The target is a NIPSNAP domain-containing protein from Micrococcaceae.

Target sequence: MTVLPEMIATDTSERTTWMRRYTLEPSLADQFVQFLSQEVFPAREGRGFTIESVWLDSDKSQLTWFVSRLGSSAEFAEAEQAWEDSEERAEIFAGKPQFVTGKDVREVIRLR

Starting nanobody, numbered sequentially along the chain: DVQLVESGGGLVNPGGSLRLSCAASGRTKSIRGTGWFRQAPGKEREFVVAIDSDGVKYDAVSLEGRFTISRDNAKNTVYLQINSLRPEDTAVYYCASRLSSLGYSWSDEGLYNYWGQGTLVTVSS

Predicted starting complex, target first:
């Protein structure tokens, strides 16, 4: 016996959020923050991403940020792939130094 | 879709060095990272090292930094440099590619979409 889920309009507001934590090359941290703010975040926002918050450790060793998008985890993954494959991203990152020496990327659930 | 071919395995003396190659062909623009795994006789396959499309490297803690990964984008080839070889490094070495940068662990075999056939490294005892 199979039970189909209810088709309620409130389910259309699902939002997927990922935490991205970067270990930074210390001498490039300020440059990286400026690069993200001026180029990367606006480009992502143009693709339907929301930059929820951005945090820098007080010693500038790590940057943690949260990005979300309306839709399911599968829809987020599709949009992320489209962004990563885009010529826009390739142009933005062309010629940039290696800012990031480590990454921890996790899907998260917003609690507050 | 993506094909991976390892090469460079062989018989080496303890303390020696070896460089393995992983040549990719097909839809290589879809690759978001490449990892190396190894399987010693009678053991489970284990993660060695990986590199993502941004050049970030991910190392297995237990391998003491003797394994260095690098990438040549013009040749669509990823290399594994193995230094200070020990008899316990004897294994079949596999490269694998993954198409998504999303996912918790680079050591999780389940996140890799394409695998090579492997190349045997034998370190004499």
């Amino acid at each position: 016996m199979t039970v189909l889920p209810e088709m309620i309009a409130t389910d259309t507001s699902e939002r997927t959020t990922w935490m991205r934590r970067y270990t930074l090359e210390p001498s490039l941290a300020d440059q990286f923050v400026q690069f993200l703010s001026q180029e990367v975040f606006p480009a992502r926002e143009g693709r339907g991403f929301t930059i929820e918050s951005v945090w820098l450790d007080s010693d500038k060793s790590q940057l943690t940020w949260f990005v979300s998008r309306l839709g399911s985890s599968a829809e987020f993954a599709e949009a992320e792939q489209a962004w990563e494959d885009s010529e826009e991203r390739a142009e933005i990152f062309a010629g940039k130094p290696q800012f990031v020496t480590g990454k921890d990327v996790r899907e998260v659930i917003r609690l507050r | 879709d993506v094909q991976l071919v390892e090469s460079g395995g062989g018989l080496v003396n303890p303390g020696g060095s070896l460089r393995l190659s992983c040549a990719a062909s097909g839809r290589t623009k879809s690759i978001r990272g490449t990892g190396w795994f190894r399987q010693a006789p009678g053991k489970e396959r284990e993660f060695v090292v990986a590199i993502d499309s941004d050049g970030v490297k991910y190392d297995a803690v237990s391998l003491e930094g003797r394994f260095t990964i690098s990438r040549d984008n013009a040749k669509n080839t990823v290399y594994l440099q193995i230094n200070s070889l020990r008899p316990e490094d004897t294994a079949v070495y596999y490269c694998a590619s993954r198409l998504s940068s999303l996912g918790y662990s680079w050591s999780d075999e389940g996140l890799y979409n394409y695998w090579g056939q492997g190349t045997l490294v034998t370190v004499s005892s």

All structures and binding outcomes here are computed predictions, and none has been measured in an assay.

The first candidate carries S30N, D52V, G55N and L99M. The binder's D52 forms a salt bridge with target K103, its L99 backbone hydrogen-bonds to Q81, and its S30 and G55 graze Q81 and Q98, respectively. Together the changes are predicted to reduce affinity greatly. No reliable pose emerges, plausibly in part because valine cannot pair with the lysine's charge.

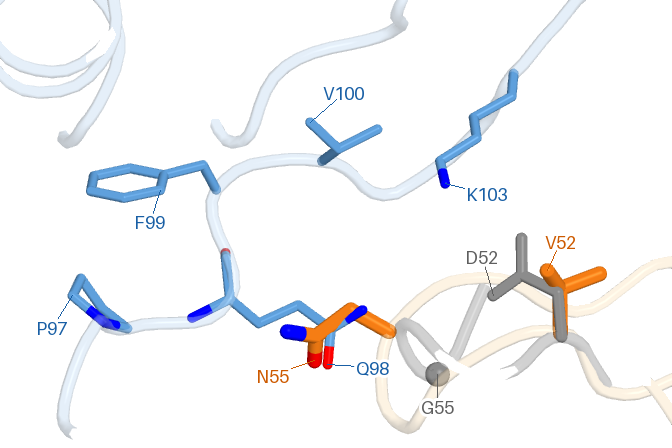
G55N and D52V are laid onto the parent's pose, with old side chains gray, new ones orange, and target residues, including Q98, V100 and K103, blue. These views use one predicted model apiece and draw its polar contacts as dashes; a bond that most other predictions lack is treated as absent in the text.

Next come D52S, D54T, S101D and L102H. Both binder aspartates pair with target K103, and D54 also reaches R89 and Q98. In CDR3, S101 hydrogen-bonds to target E84, while L102 rests against W18, A77 and E80. This candidate is expected to bind far more weakly than the parent. Its placement is uncertain, but removing acids from a basic patch while adding one beside E84 looks electrostatically costly.

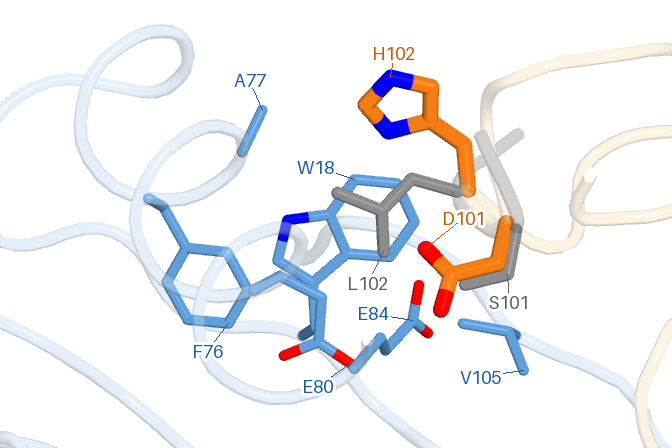
L102H and S101D are overlaid on the parent's pose near target W18, E80 and E84.

R32Y, L102N and G103D replace the CDR1 arginine that pairs with target E84 and D85, the leucine against target W18, and a glycine skimming target W18 and V105. In the model, the set seems strongly unfavorable to binding. There are no trustworthy new contacts to read, though lost charge pairing and lost hydrophobic surface could both contribute.

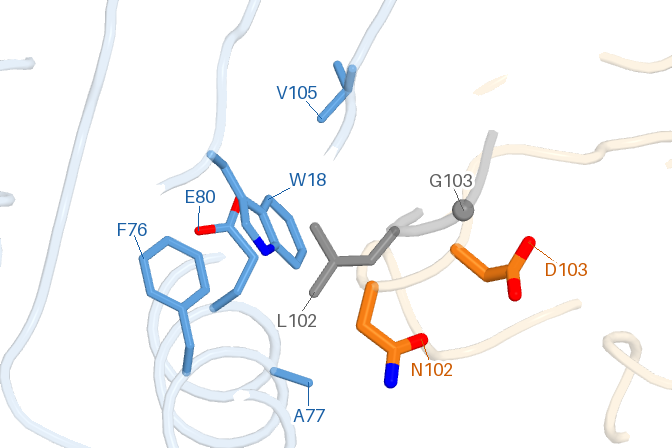
L102N and G103D appear with target W18, A77, E80 and V105.

With D54S, Y58V, S101T and L102F, we alter the binder's partner for target R89 and K103, a tyrosine at the edge of K103, and the residues meeting target E84 and W18. What we see is much looser predicted binding, with no settled pose. The CDR3 changes broadly preserve side-chain chemistry, so I suspect the missing charge at 54, although added bulk could also matter.

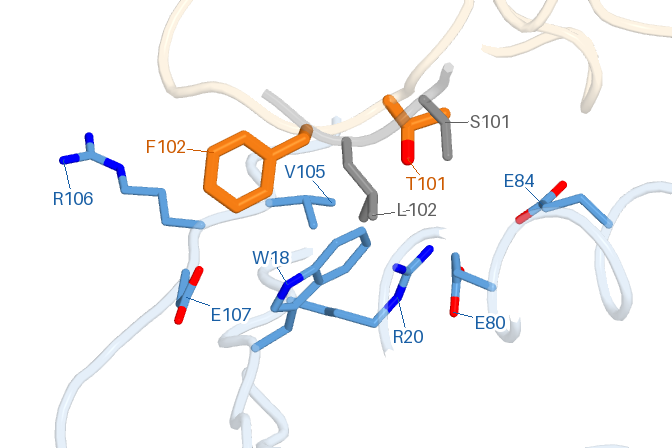
L102F and S101T are shown among target W18, R20, E80 and E84.

R32E, D54K, L102N and G103P reverse the binder's charges facing target E84/D85 and R89/K103, and replace its leucine and glycine near W18. On a quick reading of the prediction, they hurt binding badly. The complex is poorly defined, as one might expect when like charges meet at both patches and proline constrains the loop.

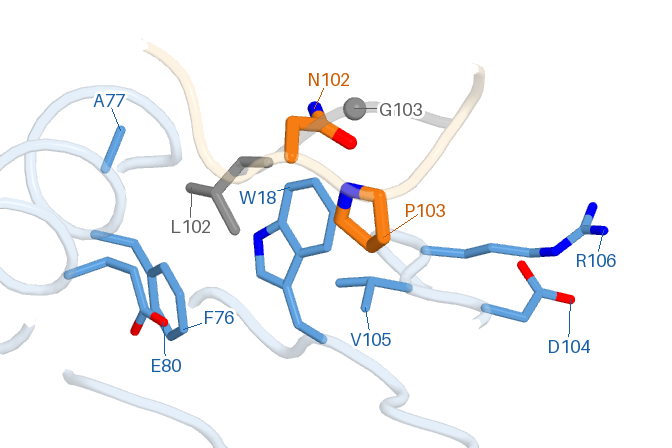
L102N and G103P are placed on the parent's pose beside target W18, F76 and V105.

Another candidate combines K29S, L99I, S101K and G103K. Binder K29 only brushes target D85, L99 and S101 hydrogen-bond to target Q81 and E84, and G103 lies near target V105. The computed effect is a large loss of affinity, without a dependable pose. Lysine might seem suited to the acidic helix, but long side chains may not fit where serine and glycine sit.

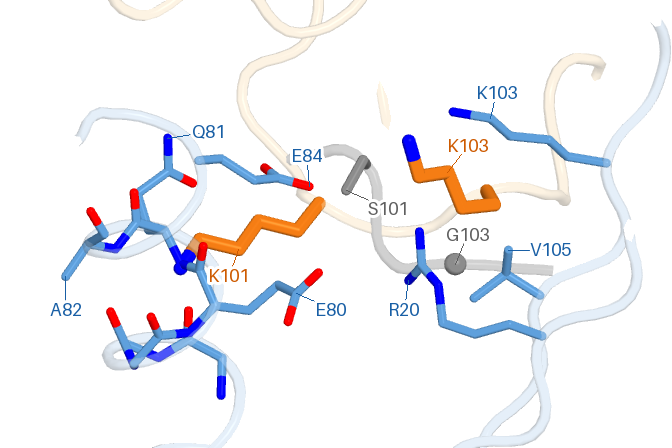
S101K and G103K are superimposed on the parent's pose with target E80, E84 and V105.

Now take Y58F, S100R and W106E. Binder Y58 and S100 make glancing contact with target K103 and Q81, and W106 has no persistent partner on the target. This candidate is predicted to bind more strongly than the parent, and it becomes the new parent.

F58 now lies against target K103, perhaps because a ring without the hydroxyl sits better along the lysine's aliphatic stem. R100 only grazes target A77 and Q81, and E106 makes no lasting contact. The binder's G103 backbone now hydrogen-bonds to that of target V105. Meanwhile target E84 loses its salt bridge to R32 and its hydrogen bond to S101, and W18 loses its packing with L102. The interface seems to resettle, and no single change can take the credit.

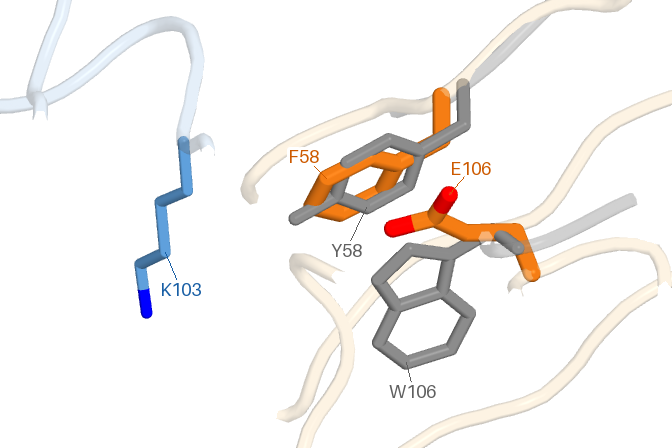
Y58F and W106E are shown with target K103.

On this parent we try R32S, L99F, R100K and G103M. Binder R32 lies on target E84 and pairs with D85, L99 and R100 sit by target Q81, and G103 holds the V105 backbone. The combination appears highly unfavorable to modelled binding. No clear pose survives; serine probably cannot reach D85, and methionine may crowd the target's strand.

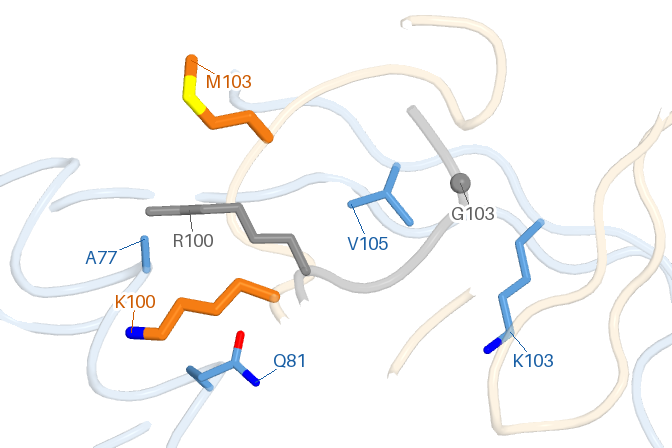
G103M and R100K are laid onto the parent's pose near target A77, Q81 and V105.

D52E, G55N and G103N lengthen the acid paired with target K103 and add side chains to the glycines beside target Q98 and V105. If we introduce them, predicted binding becomes far looser, and the binder has no assured position. Since charge is preserved, I would look to geometry: the acid's reach, or the close approach and backbone freedom that glycine allows.

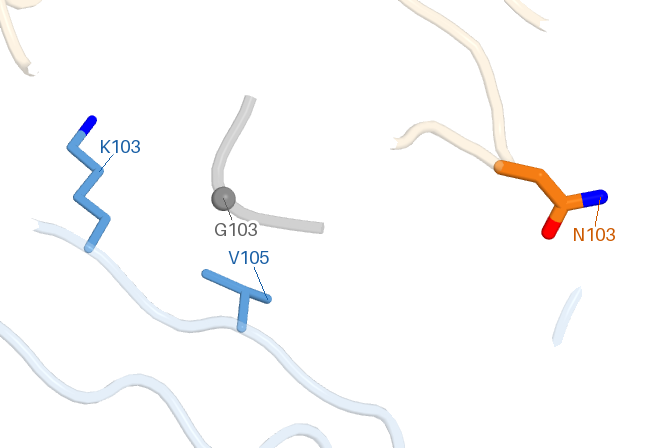
G103N is overlaid on the parent's pose beside target K103 and V105.

D52V, D54S, L99Q and G103T change the CDR2 acids facing target K103 and R89, along with the residues whose backbones bond to target Q81 and V105. The short answer from the model is that binding suffers severely. The pose is unresolved, and leaving the basic patch without its acids is one likely cause.

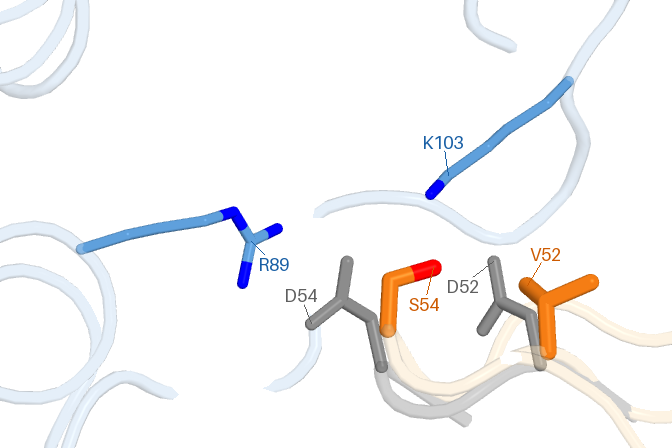
D54S and D52V are set on the parent's pose with target R89 and K103.

Consider F58Y, R100S, E106Y and G110K. The first two restore the starting residues beside target K103 and Q81, while binder E106 and G110 have no regular target contact. The set is predicted to reduce affinity, so the parent stays. Y58 again only skims K103, and the bond from binder G103 to target V105 disappears, although L102 gains packing against target W18, F76 and A77. This suggests that the hydrophobic gain does not repay the weakened hold on the strand.

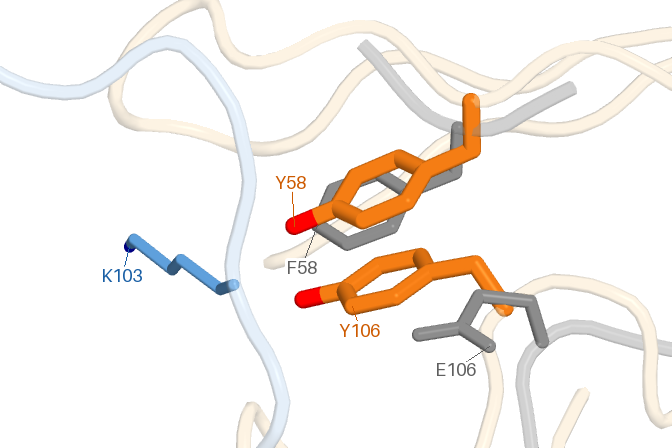
F58Y and E106Y appear with target K103.

In D52N, L99D, G103R and Y104L, the outgoing aspartate pairs with target K103, the leucine's backbone bonds to Q81, and the glycine bonds to V105, which the tyrosine lightly touches. We should expect much weaker binding than the parent's. No credible pose is found; the amide lacks aspartate's charge, and arginine may obstruct the backbone pairing.

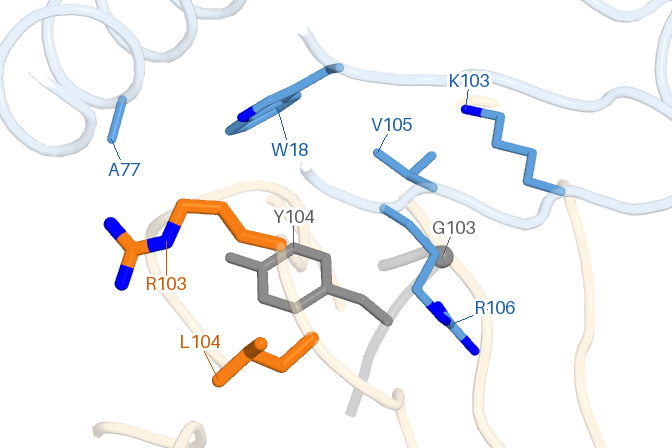
G103R and Y104L are placed on the parent's pose near target W18, V105 and R106.

Then come R32K, L99N, L111E and N113D. Binder R32 engages target E84 and D85, the L99 backbone bonds to target Q81, and L111 and N113 have no sustained target contact. These changes seem favorable to predicted binding, and all are carried forward into a new parent.

K32 keeps the packing on E84 and the salt bridge to D85, though not arginine's hydrogen bond to the E84 backbone. N99 keeps the Q81 bond, E111 and D113 gain no stable contact, and binder D54 loses its bridge to target K103. The contacts suggest why the changes are tolerated, but do not explain the gain.

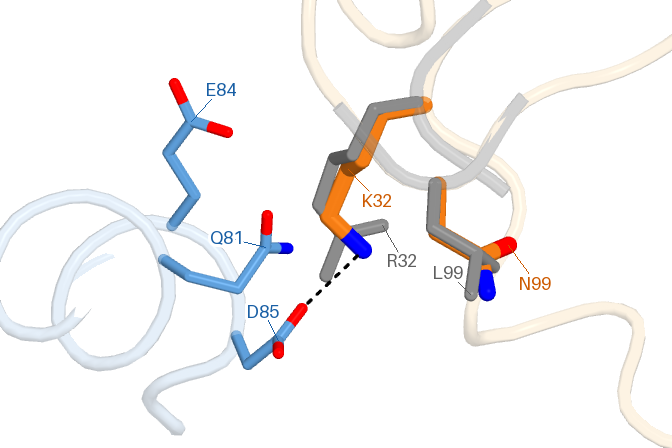
R32K and L99N are shown with target Q81, E84 and D85.

S101D, L102P and Y104E all fall in CDR3. In this parent S101 again hydrogen-bonds to target E84, L102 brushes target K103, and Y104 leans on target V105. With these changes, we see far looser binding in the prediction and no well-defined complex. Repulsion from E84, a constrained backbone and lost aromatic packing are all plausible reasons.

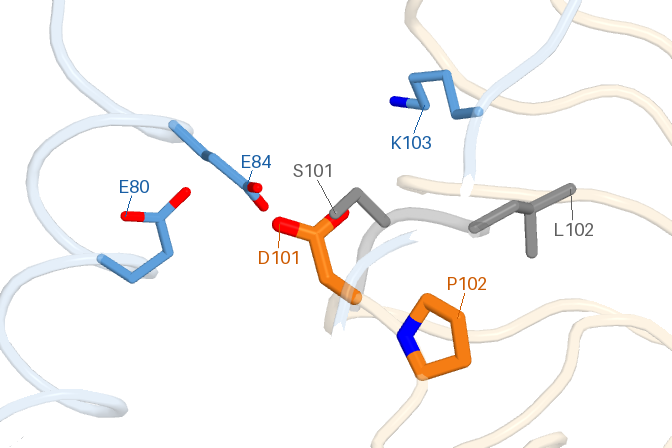
S101D and L102P are superimposed on the parent's pose beside target E80, E84 and K103.

D54Y, F58V, N99D and L102M replace the acid paired with target R89, the ring against K103, the asparagine at Q81 and the leucine near K103. At a glance, the computed result is a heavy blow to binding. The new contacts cannot be trusted, but tyrosine cannot supply the salt bridge, and valine probably covers less of the lysine.

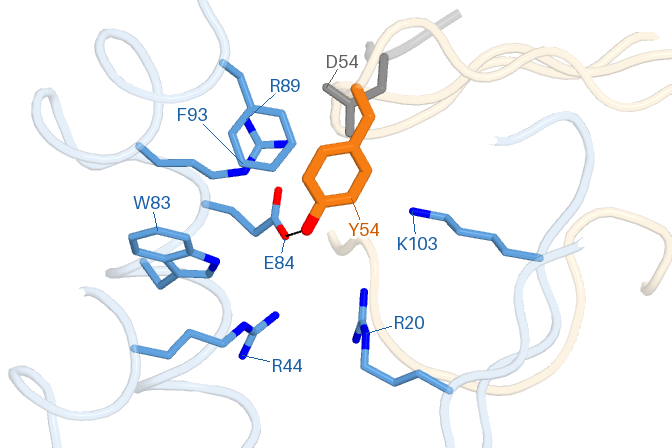
D54Y appears among target residues including W83, R89, F93 and K103.

R100F, S101N and G103Y alter binder residues that respectively graze target Q81, hydrogen-bond to E84 and pair with the V105 backbone. They are predicted to lower affinity sharply, leaving no convincing pose. Extra bulk at 101 and 103 may keep the loop from lying close to the target.

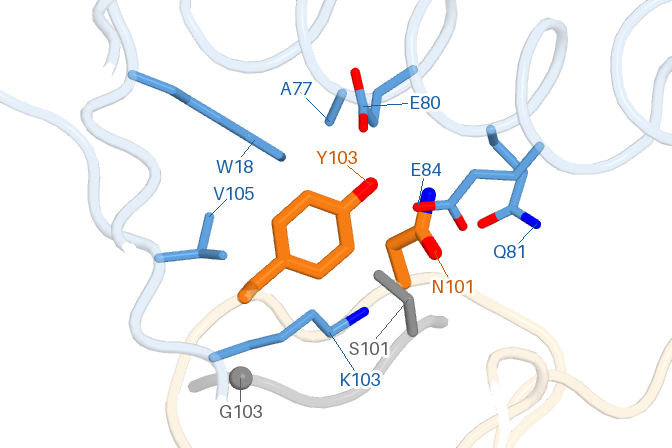
G103Y and S101N are laid onto the parent's pose near target W18, E84 and V105.

The best design overall carries R32K, Y58F, L99N, S100R, W106E, L111E and N113D. It has a confidently modelled interface and is predicted to bind far better than the starting nanobody.

Final sequence: DVQLVESGGGLVNPGGSLRLSCAASGRTKSIKGTGWFRQAPGKEREFVVAIDSDGVKFDAVSLEGRFTISRDNAKNTVYLQINSLRPEDTAVYYCASRNRSLGYSESDEGEYDYWGQGTLVTVSS

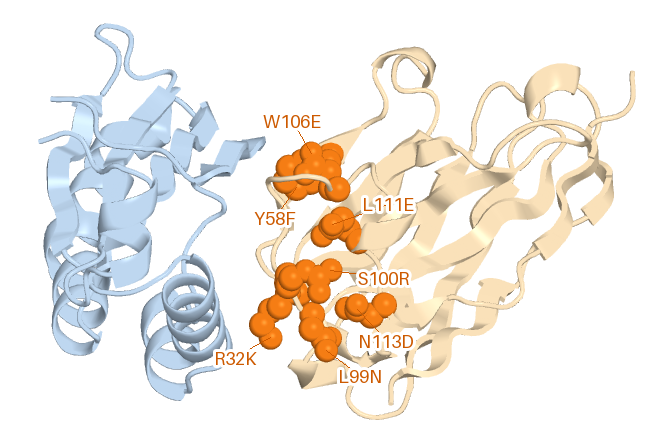
The whole final complex shows the target in pale blue and the binder in pale orange, with side chains that differ from the start as orange spheres.

The predictions favor a binder that matches the target's oppositely charged patches. On the acidic helix, they favor lysine or arginine at binder position 32, lying over target E84 and pairing with D85, and a small serine at 101 to hydrogen-bond to E84. For target K103 and R89, they favor aspartates at binder positions 52 and 54. Nonpolar side chains complete the surface, with binder V56 against target V100, G102 and K103, F58 along K103, and Y104 on V105.

Backbone contacts also seem to matter. Glycine is favored at binder position 103, where the main chain meets target V105, while position 99 bonds to target Q81 through its backbone as either leucine or asparagine. Packing between binder L102 and target W18 appears dispensable. Both improvements also add acidic CDR3 residues with no lasting target contact, though their contribution is never isolated.

The predictions argue against removing or reversing the charges at binder positions 32, 52 and 54, enlarging S101, or giving G103 a side chain. Every candidate that does any of these fares far worse, but each carries several changes, so the case against any one of them remains an inference.